The starting design is an antibody Fv, modelled over a patch of loops and strands on a bacterial peptide methionine sulfoxide reductase. All structures here are computed, and the effect of each swap is inferred from prediction rather than measured.

Target sequence: MASGPKPQYLLRLDELTDGYSVVLYGNKKWGATKTTFTGGRSTKFYAEALDGSDFISLNLYRTRNGPKLKPCEMPAEKVIDFLKNYICFDQP

Starting design: VH: EVQLVESGGGLVQPGRSLRLSCTTSGFTFSDYTMSWFRQAPGKGLEWVGFIRNKAYGYTAEYAAFVKGRFTISRDDSRSIAYLQMTSLKPEDTAVYYCSRGHPENEADDYWGQGTLVTVSS VL: DILMTQTPLSLSVTPGQPASISCKSSQSLTAFDGKILLYWYLQKPGQSPQLLIYEASNRASGVPERFSGSGSGTDFTLKIRRVEAEDVGVYYCMQVKGSPETFGQGTKVEIK

Predicted structure:
């Protein structure tokens, strides 16, 4: 029977709670917002370095032939690297 | 010629298990999402769930009424999809159909003829 | 859940006359890529369902030109320009944008 591995970036996206959070990436703090729709089939993710130097923007949707990663005017490698490498920023 | 043939239906008592098979031919099975639907006698169509292909990790989704009782799986080497049903209830009585999901437009473009499952004491 | 509502639920048509079936969804069926994830199926008496229209307006292979689909957002229509005897059966709209995937109640088309 078939059960394939989930790519790491998808696992990491799923680990974020919906809504706003602060994460570390590239030794910077980032404000990240994750929103899910349509019974979990659509996700919008936006993150911006708090110093204003860079941003990440993507949609992910899971149709029957998904997930389909849709970076917003940036390379897929950029958004995948962010998702694989961010660190959860707990206040203490 | 594209063919999908469901088998494994029959009369079973409540609480029992049954495995349905969807045997396919005439297309590259491993490229397609495979779906299961059901239709209770005299009623409309209802989605049961589907399983994606290898490119999408063989992930599956299920209707809420399944509540963990059914499992969809596939064997790409034999071009067969399965519906494992457990804890069957009278409300599960229906004709069960499999279909393939078109890789571009996501339509259920070919369906099998269906197999009847009757859950009754 | 995305609720799909078909009207009418039953339709009697004189052969050669047009038929029109409405399907309304509780949410927009437009995906992020602009595709409209609305599909029409026909189930003829004693048969399994067959695809008529995909992505709201595209006829599936082998479907006669008398069938057309239209609509966007939440409002969709299937039209049969001239109903023929072979068109009898139950017509279903279906969405695949959200989980669970859902059908309308079906519209039974009969010949007068």
């Amino acid at each position: 029977m078939a059960s394939g591995p989930k790519p790491q970036y998808l696992l990491r996206l799923d680990e974020l709670t919906d809504g706003y959070s602060v994460v570390l990436y590239g030794n910077k703090k980032w404000g990240a917002t994750k929103t899910t729709f349509t019974g979990g089939r659509s996700t919008k993710f936006y993150a911006e370095a708090l110093d204003g130097s860079d941003f990440i923007s993507l949609n992910l949707y899971r149709t029957r032939n998904g997930p389909k990663l849709k970076p917003c005017e940036m390379p897929a490698e950029k958004v995948i690297d962010f998702l694989k490498n961010y660190i959860c920023f707990d206040q203490p | 010629e594209v063919q999908l043939v469901e088998s494994g239906g029959g009369l079973v008592q409540p609480g029992r298990s049954l495995r349905l098979s969807c045997t396919t031919s005439g297309f590259t099975f491993s490229d397609y999402t495979m779906s299961w639907f059901r239709q209770a006698p005299g009623k409309g169509l209802e989605w049961v769930g589907f399983i994606r292909n290898k490119a999408y990790g063989y992930t599956a989704e299920y209707a809420a009424f399944v509540k963990g009782r059914f499992t969809i799986s596939r064997d790409d080497s034999r071009s067969i999809a399965y519906l494992q049903m457990t804890s069957l209830k009278p409300e599960d009585t229906a004709v069960y159909y499999c279909s393939r999901g078109h890789p571009e437009n996501e339509a259920d473009d070919y369906w099998g003829q269906g197999t009847l499952v009757t859950v009754s004491s | 859940d995305i609720l799909m509502t078909q009207t009418p639920l039953s339709l009697s048509v004189t052969p050669g006359q047009p038929a029109s079936i409405s399907c309304k969804s509780s949410q927009s069926l437009t995906a992020f890529d602009g595709k409209i994830l609305l599909y029409w199926y026909l189930q003829k008496p004693g048969q399994s369902p067959q695809l008529l229209i995909y992505e709201a307006s595209n006829r599936a292979s082998g479907v006669p030109e008398r069938f057309s689909g239209s609509g966007s957002g939440t409002d969709f229509t299937l039209k049969i320009r001239r109903v023929e005897a072979e068109d009898v059966g139950v017509y279903y709209c279906m969405q695949v944008k959200g989980s669970p995937e859902t059908f309308g109640q079906g519209t039974k088309v009969e010949i007068k």

Numbering is sequential along each chain, and residues labelled heavy or light belong to the antibody. Heavy CDR-H2 and CDR-H3 flank the target loop from Thr63 to Gly66. Heavy Asp108 forms a salt bridge with target Arg64, heavy Glu61 with target Arg41, and light Glu101 with both. Light CDR-L1 rests on target Tyr61. Each trial is made on the best design so far, called the baseline, and compared with it.

Q: Heavy Tyr56, in CDR-H2, lies along target Asn65, Gly66 and Pro67, hydrogen bonding to the Asn65 backbone. Light Val96, in CDR-L3, bonds through its backbone to target Arg41. Is the variant with heavy Tyr56→Glu and light Val96→Ile predicted to bind more strongly?

A: Yes, it appears to, and it becomes the baseline. Heavy Glu56 touches only Asn65 and Gly66, without the hydrogen bond. Light Ile96 keeps its backbone bond and also reaches target Arg64. That added packing may help, but the swaps are not tested separately.

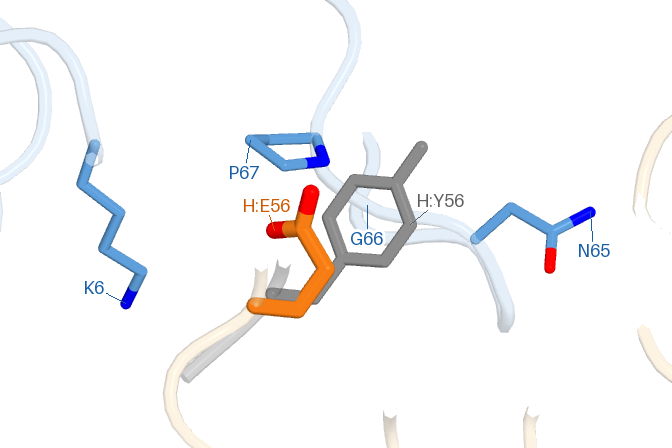
Heavy Tyr56→Glu near target Asn65, Gly66 and Pro67, with the old binder laid onto the new pose, the old side chain gray, the new one orange and target residues blue. Only one of the repeated predictions is pictured each time, with dashes for its possible hydrogen bonds; the discussion ignores those that don't recur across predictions.

Q: Heavy Pro103, in CDR-H3, makes a backbone bond to target Asn65. Light Ile96 touches target Arg41 and Arg64, and light Ser99 meets target Thr38 and Arg41. Is predicted binding better after heavy Pro103→Tyr, light Ile96→Asp and light Ser99→Asn, or not?

A: Not. It is worse, and the baseline stays. The complex cannot be modelled reliably, so contacts offer no explanation. Losing proline's rigidity or isoleucine's nonpolar bulk might contribute.

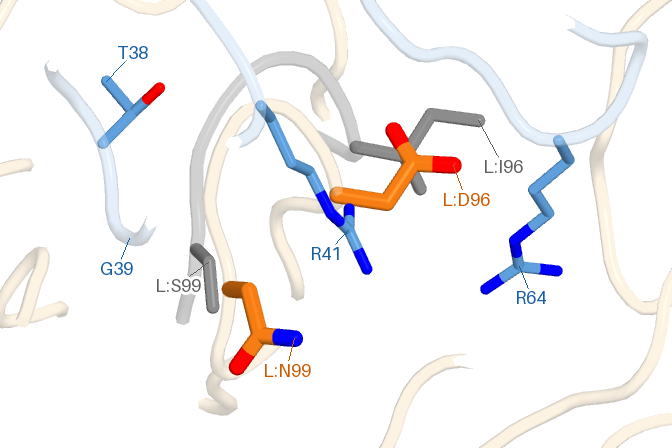
Light Ser99→Asn and Ile96→Asp near target Thr38, Arg41 and Arg64.

Q: Heavy Glu106, in CDR-H3, hydrogen bonds to target Thr63 and Arg64 and lies against the arginine. Would heavy Glu106→Gly be a predicted step backward?

A: Yes, modelled binding worsens, and the swap is dropped. No dependable pose emerges. Glycine has no side chain for packing or hydrogen bonding, which probably weakens the hold on this target loop.

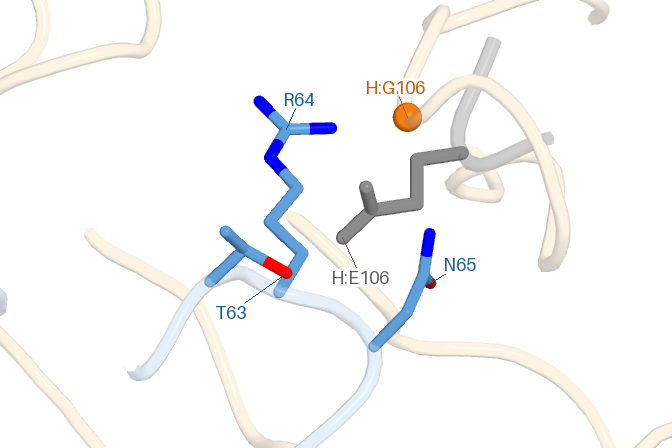
Heavy Glu106→Gly near target Thr63, Arg64 and Asn65.

Q: Heavy Gly57, in CDR-H2, has no consistent target contact in the baseline. Could you say whether heavy Gly57→Trp is predicted to be favourable for binding?

A: Yes, very favourable, and it becomes the baseline. The tryptophan hydrogen bonds to the backbone of target Gly4 and spreads over target Pro5, Lys6, Pro7 and Leu10. Proline rings, leucine and the hydrocarbon stem of lysine suit a broad aromatic ring, so the gain likely comes from covering this nonpolar surface.

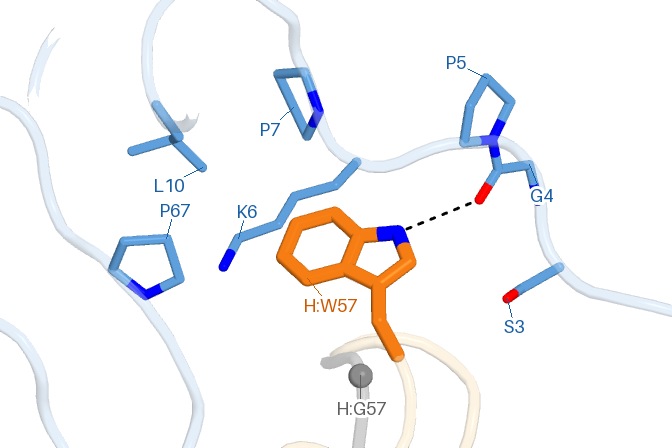
Heavy Gly57→Trp with target Gly4, Pro5, Lys6, Pro7 and Leu10.

Q: In CDR-H2, heavy Phe50 rests against target Arg41 and Arg64, heavy Arg52 bonds to the backbone of target Thr63 and Arg64, and heavy Trp57 covers the target's N-terminal patch. How would you categorise heavy Phe50→Gln, Arg52→Thr and Trp57→Gln together: predicted to be affinity-enhancing, affinity-reducing or affinity-neutral?

A: Strongly affinity-reducing in the model, so the baseline holds. Heavy Gln50 only grazes the arginines, heavy Thr52 loses contact, and heavy Gln57 keeps just target Lys6. These smaller polar residues seem to give up both packing and hydrogen bonds, though their shares of the loss are unknown.

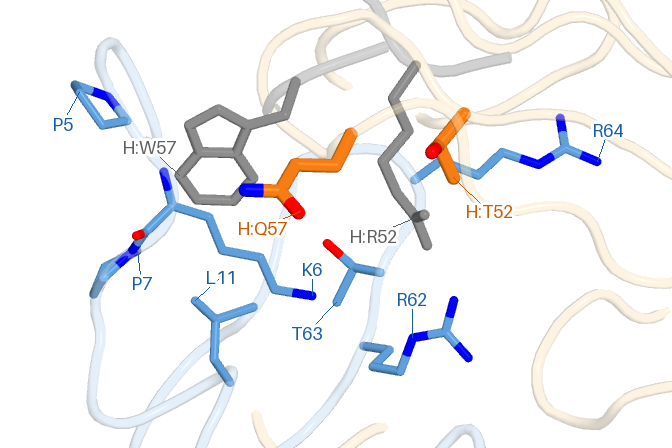
Heavy Trp57→Gln and Arg52→Thr near target Lys6, Pro7, Thr63 and Arg64.

Q: Heavy Lys54, in CDR-H2, touches target Ser3. Light Phe32, in CDR-L1, lies against target Tyr61, Lys68 and Lys70, and light Ile96 against target Arg64. Is the variant with heavy Lys54→Phe, light Phe32→Trp and light Ile96→Glu predicted to bind more strongly?

A: No, it appears to bind more weakly and is set aside. Heavy Phe54 loses Ser3, light Trp32 keeps the same partners, and light Glu96 gains a salt bridge with Arg64. That bridge may come at a cost, since other acidic residues already crowd this arginine, but no swap is isolated.

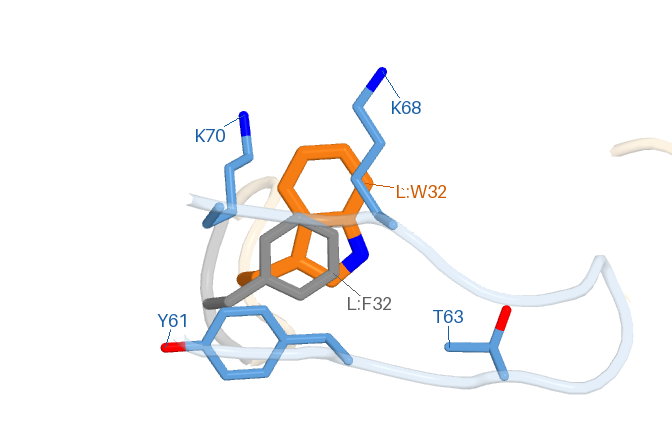
Light Phe32→Trp beside target Tyr61, Lys68 and Lys70.

Q: Heavy Asp108, in CDR-H3, forms a salt bridge with target Arg64. Is predicted binding better after heavy Asp108→Gly, or not?

A: Not. It is much worse, and the aspartate stays. Glycine makes no lasting contact with the target. As this is the only swap, the likely lesson is that Arg64, enclosed by the antibody, needs a negative charge here.

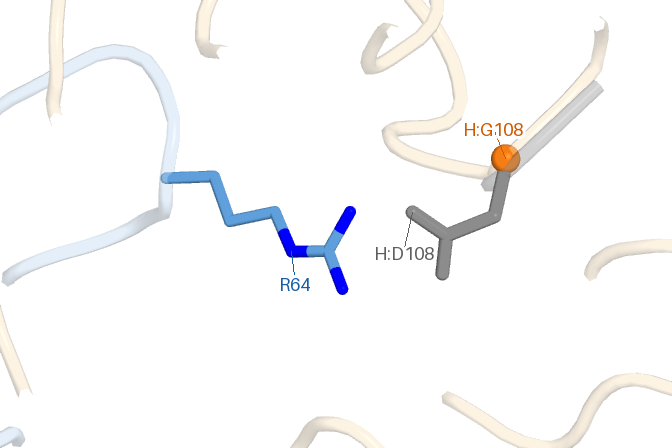
Heavy Asp108→Gly near target Arg64.

Q: Light Ser99, in CDR-L3, shares a backbone-to-backbone hydrogen bond with target Thr38 and touches target Gly39 and Arg41. Would light Ser99→Glu be a predicted step backward?

A: No, more like standing still, so the baseline keeps serine. Glutamate makes the same contacts and forms no salt bridge with Arg41. The position seems to work mainly through its backbone, which both residues supply.

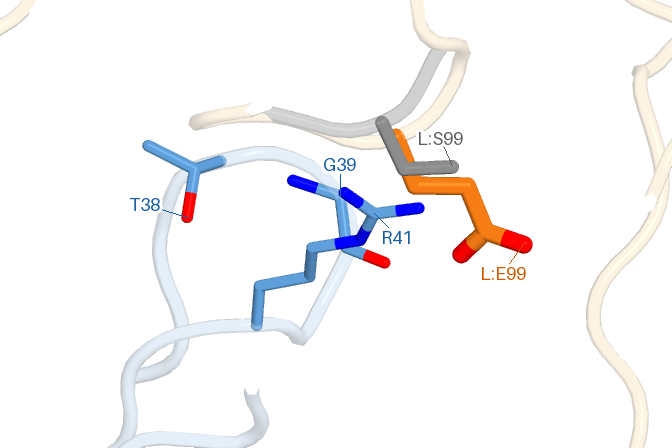
Light Ser99→Glu beside target Thr38, Gly39 and Arg41.

Q: Heavy Arg52 bonds to the backbone of target Thr63 and Arg64, while light Glu101, in CDR-L3, pairs with target Arg41 and Arg64. Could you say whether heavy Arg52→Ser with light Glu101→Asn is predicted to be favourable?

A: No, very unfavourable, and neither is kept. The modelled pose is too uncertain to read. Serine lacks arginine's reach and asparagine lacks glutamate's charge, so either could account for the loss.

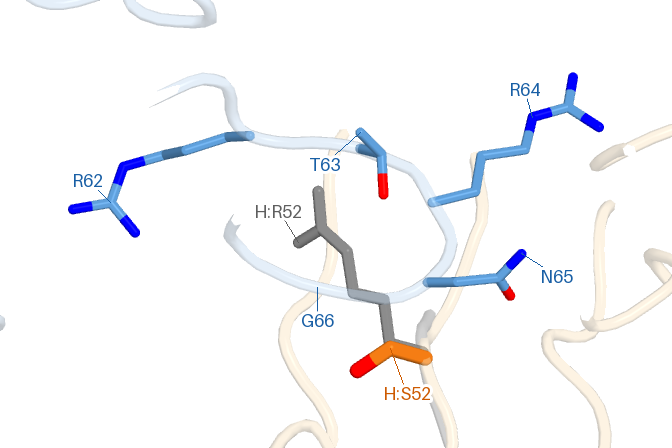
Heavy Arg52→Ser near target Thr63, Arg64 and Asn65.

Q: Heavy Glu56 touches target Asn65 and Gly66, heavy Gly101 in CDR-H3 just brushes target Arg64, and light Ala31 in CDR-L1 has no stable contact. Are heavy Glu56→Asn, heavy Gly101→Val and light Ala31→Arg together predicted to be affinity-enhancing, affinity-reducing or affinity-neutral?

A: Affinity-enhancing in the model, and all three enter the baseline. Heavy Asn56, whose amide can donate a hydrogen bond, restores the link to the Asn65 backbone. Heavy Val101 nestles against Arg64. Light Arg31 reaches target Tyr61 and Thr63, though it nears the like charge of target Lys68. Any of these new contacts could explain the gain.

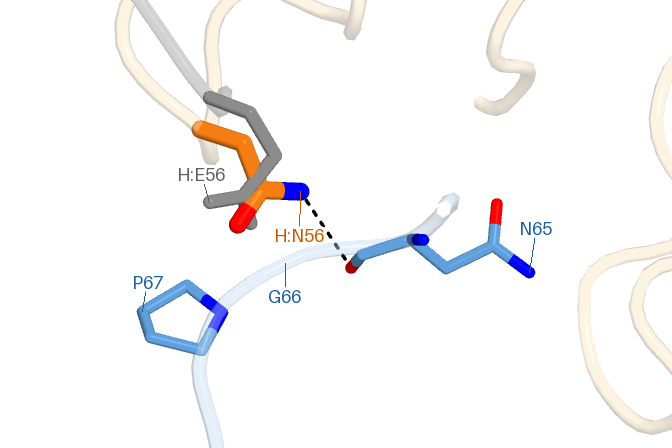
Heavy Glu56→Asn beside target Asn65, Gly66 and Pro67.

Q: Heavy Thr59, in CDR-H2, skims target Lys6, and light Phe32 now sits against target Lys44, Asn59 and Tyr61. Is the variant with heavy Thr59→Arg and light Phe32→Trp predicted to bind more strongly?

A: No, it appears weaker, and the baseline stands. Heavy Arg59 gains a salt bridge with target Asp14 but approaches positively charged target Lys6 and Arg62. Light Trp32 keeps Tyr61 and shifts to target Lys68 and Lys70, while light Arg31 loses its contacts. Repulsion, a disturbed CDR-L1 or both may be responsible.

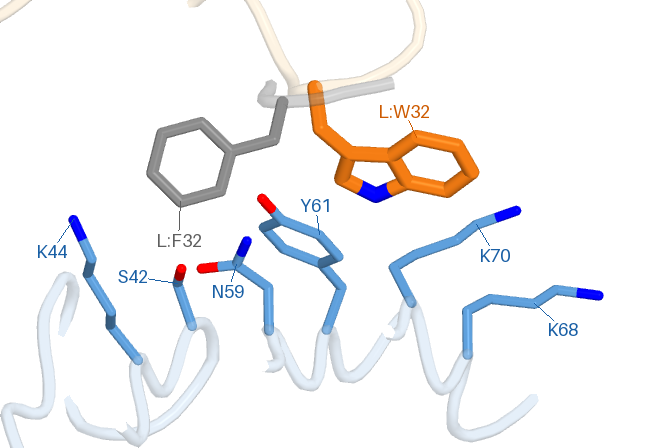
Light Phe32→Trp among target Lys44, Asn59, Tyr61, Lys68 and Lys70.

Q: Heavy Phe50 and light Glu101 each contact target Arg41 and Arg64, while heavy Tyr58, in CDR-H2, has no regular partner. Is predicted binding better after heavy Phe50→His, heavy Tyr58→Lys and light Glu101→Gln, or not?

A: Not. It is far worse, and all are discarded. Heavy His50 and light Gln101 keep Arg64 but lose Arg41, and heavy Lys58 finds no partner. Neutral glutamine offers a hydrogen bond in place of the salt bridges, which probably serves these arginines poorly, although the other swaps may contribute.

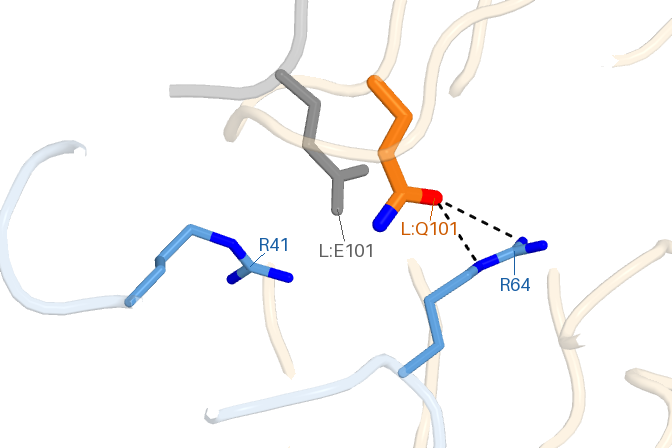
Light Glu101→Gln near target Arg41 and Arg64.

Q: Heavy Ala107, in CDR-H3, makes only glancing contact with target Arg64. Would heavy Ala107→Gly be a predicted step backward?

A: No, a step forward, and it becomes the baseline. Glycine's contact is just as faint. Elsewhere, light Asp33 and Lys97 gain backbone bonds to target Tyr61 and Thr38 respectively, while light Asp33 loses a salt bridge and light Arg31 loses target Thr63. Local contacts do not explain the gain; perhaps added flexibility lets the loop settle.

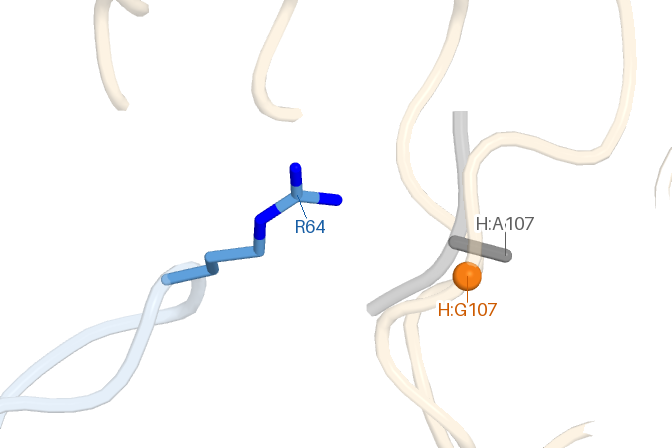
Heavy Ala107→Gly near target Arg64.

Q: Heavy Asn56 bonds to the backbone of target Asn65 and touches target Gly66, while heavy Tyr58 grazes target Met1. Could you say whether heavy Asn56→Asp with heavy Tyr58→Trp is predicted to be favourable?

A: No, unfavourable, so the baseline is unchanged. Heavy Trp58 covers target Met1, Ala2 and Ser3, but heavy Asp56 loses the hydrogen bond, and the light chain's new backbone bonds disappear. Those losses may outweigh packing against a chain end that is probably mobile.

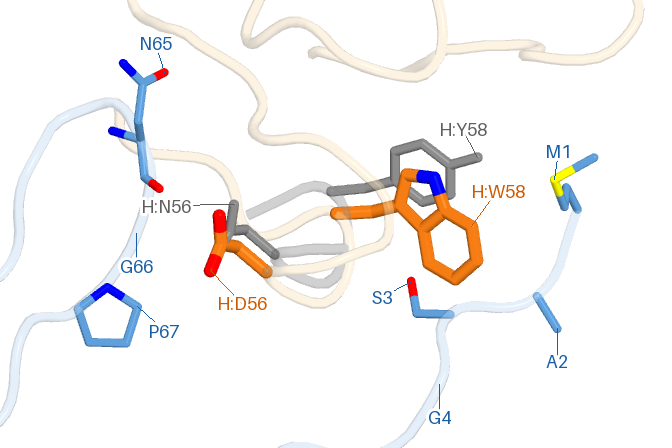
Heavy Asn56→Asp and Tyr58→Trp near target Met1, Ala2, Ser3, Asn65 and Gly66.

Q: Heavy Trp57 covers target Pro5, Lys6, Pro7, Leu10 and Pro67, heavy Glu106 holds target Arg64, and light Pro100 in CDR-L3 makes no steady contact. Are heavy Trp57→Gly, heavy Glu106→Lys and light Pro100→Asp together predicted to be affinity-enhancing, affinity-reducing or affinity-neutral?

A: Sharply affinity-reducing in the model, and none is kept. Heavy Gly57 only brushes target Ser3 and Gly4, and neither heavy Lys106 nor light Asp100 engages the target. Lost packing and a positive charge placed near Arg64 are both plausible causes.

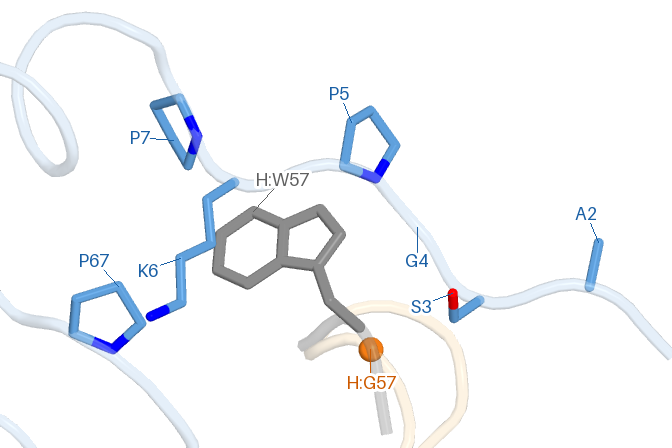
Heavy Trp57→Gly near target Ser3, Gly4, Pro5, Lys6 and Pro7.

Q: Heavy Trp57 still lies across that proline-rich target patch. Is the variant with heavy Trp57→Gly alone predicted to bind more strongly?

A: No, it appears to bind more weakly, and tryptophan stays. Glycine has no persistent contact, which supports a role for the ring's packing. The drop is smaller than in the previous trial, suggesting that the accompanying swaps there added to the loss.

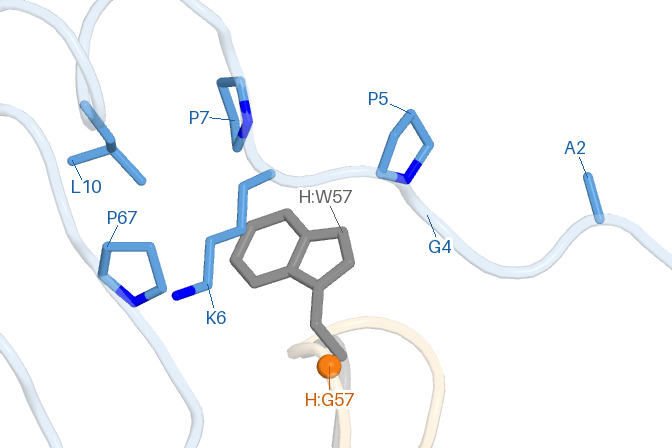
Heavy Trp57→Gly near target Pro5, Lys6, Pro7, Leu10 and Pro67.

The best design overall comes from the heavy Ala107→Gly trial. It also carries heavy Tyr56→Asn, Gly57→Trp and Gly101→Val, plus light Ala31→Arg and Val96→Ile. It is predicted to bind far better than the start, with a confidently modelled interface.

Final design: VH: EVQLVESGGGLVQPGRSLRLSCTTSGFTFSDYTMSWFRQAPGKGLEWVGFIRNKANWYTAEYAAFVKGRFTISRDDSRSIAYLQMTSLKPEDTAVYYCSRVHPENEGDDYWGQGTLVTVSS VL: DILMTQTPLSLSVTPGQPASISCKSSQSLTRFDGKILLYWYLQKPGQSPQLLIYEASNRASGVPERFSGSGSGTDFTLKIRRVEAEDVGVYYCMQIKGSPETFGQGTKVEIK

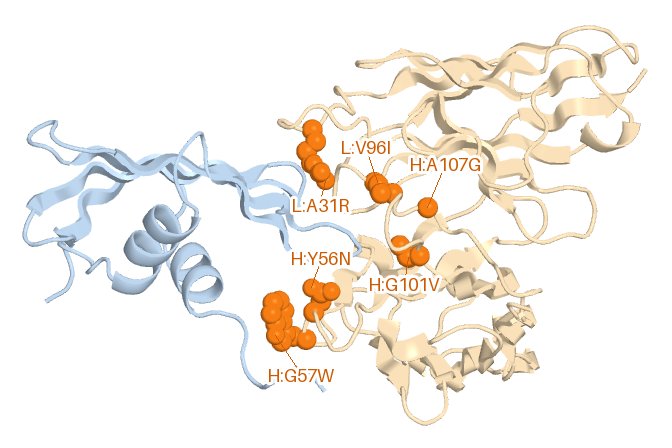
The whole final complex, with the target pale blue, the binder pale orange and side chains that differ from the start as orange spheres.

The predictions favour a binder that surrounds target Arg64 and Arg41 with well-placed acids and nonpolar packing, and covers target Pro5 to Leu10 with a large aromatic ring. Single swaps support heavy Asp108, Glu106 and Trp57, along with glycine at heavy 107. Combined swaps suggest, less firmly, keeping light Glu101 for charge, heavy Phe50, heavy Val101 and light Ile96 for packing, and heavy Arg52 and Asn56 as hydrogen bond donors to the target loop. Light 99 accepts serine or glutamate.

The predictions discourage removing the acids around those arginines or shrinking heavy 50, 52 or 57. Extra charge or bulk is no sure gain either: acids at light 96, arginine at heavy 59 and tryptophan at light 32 or heavy 58 appear only in combinations predicted to bind more weakly.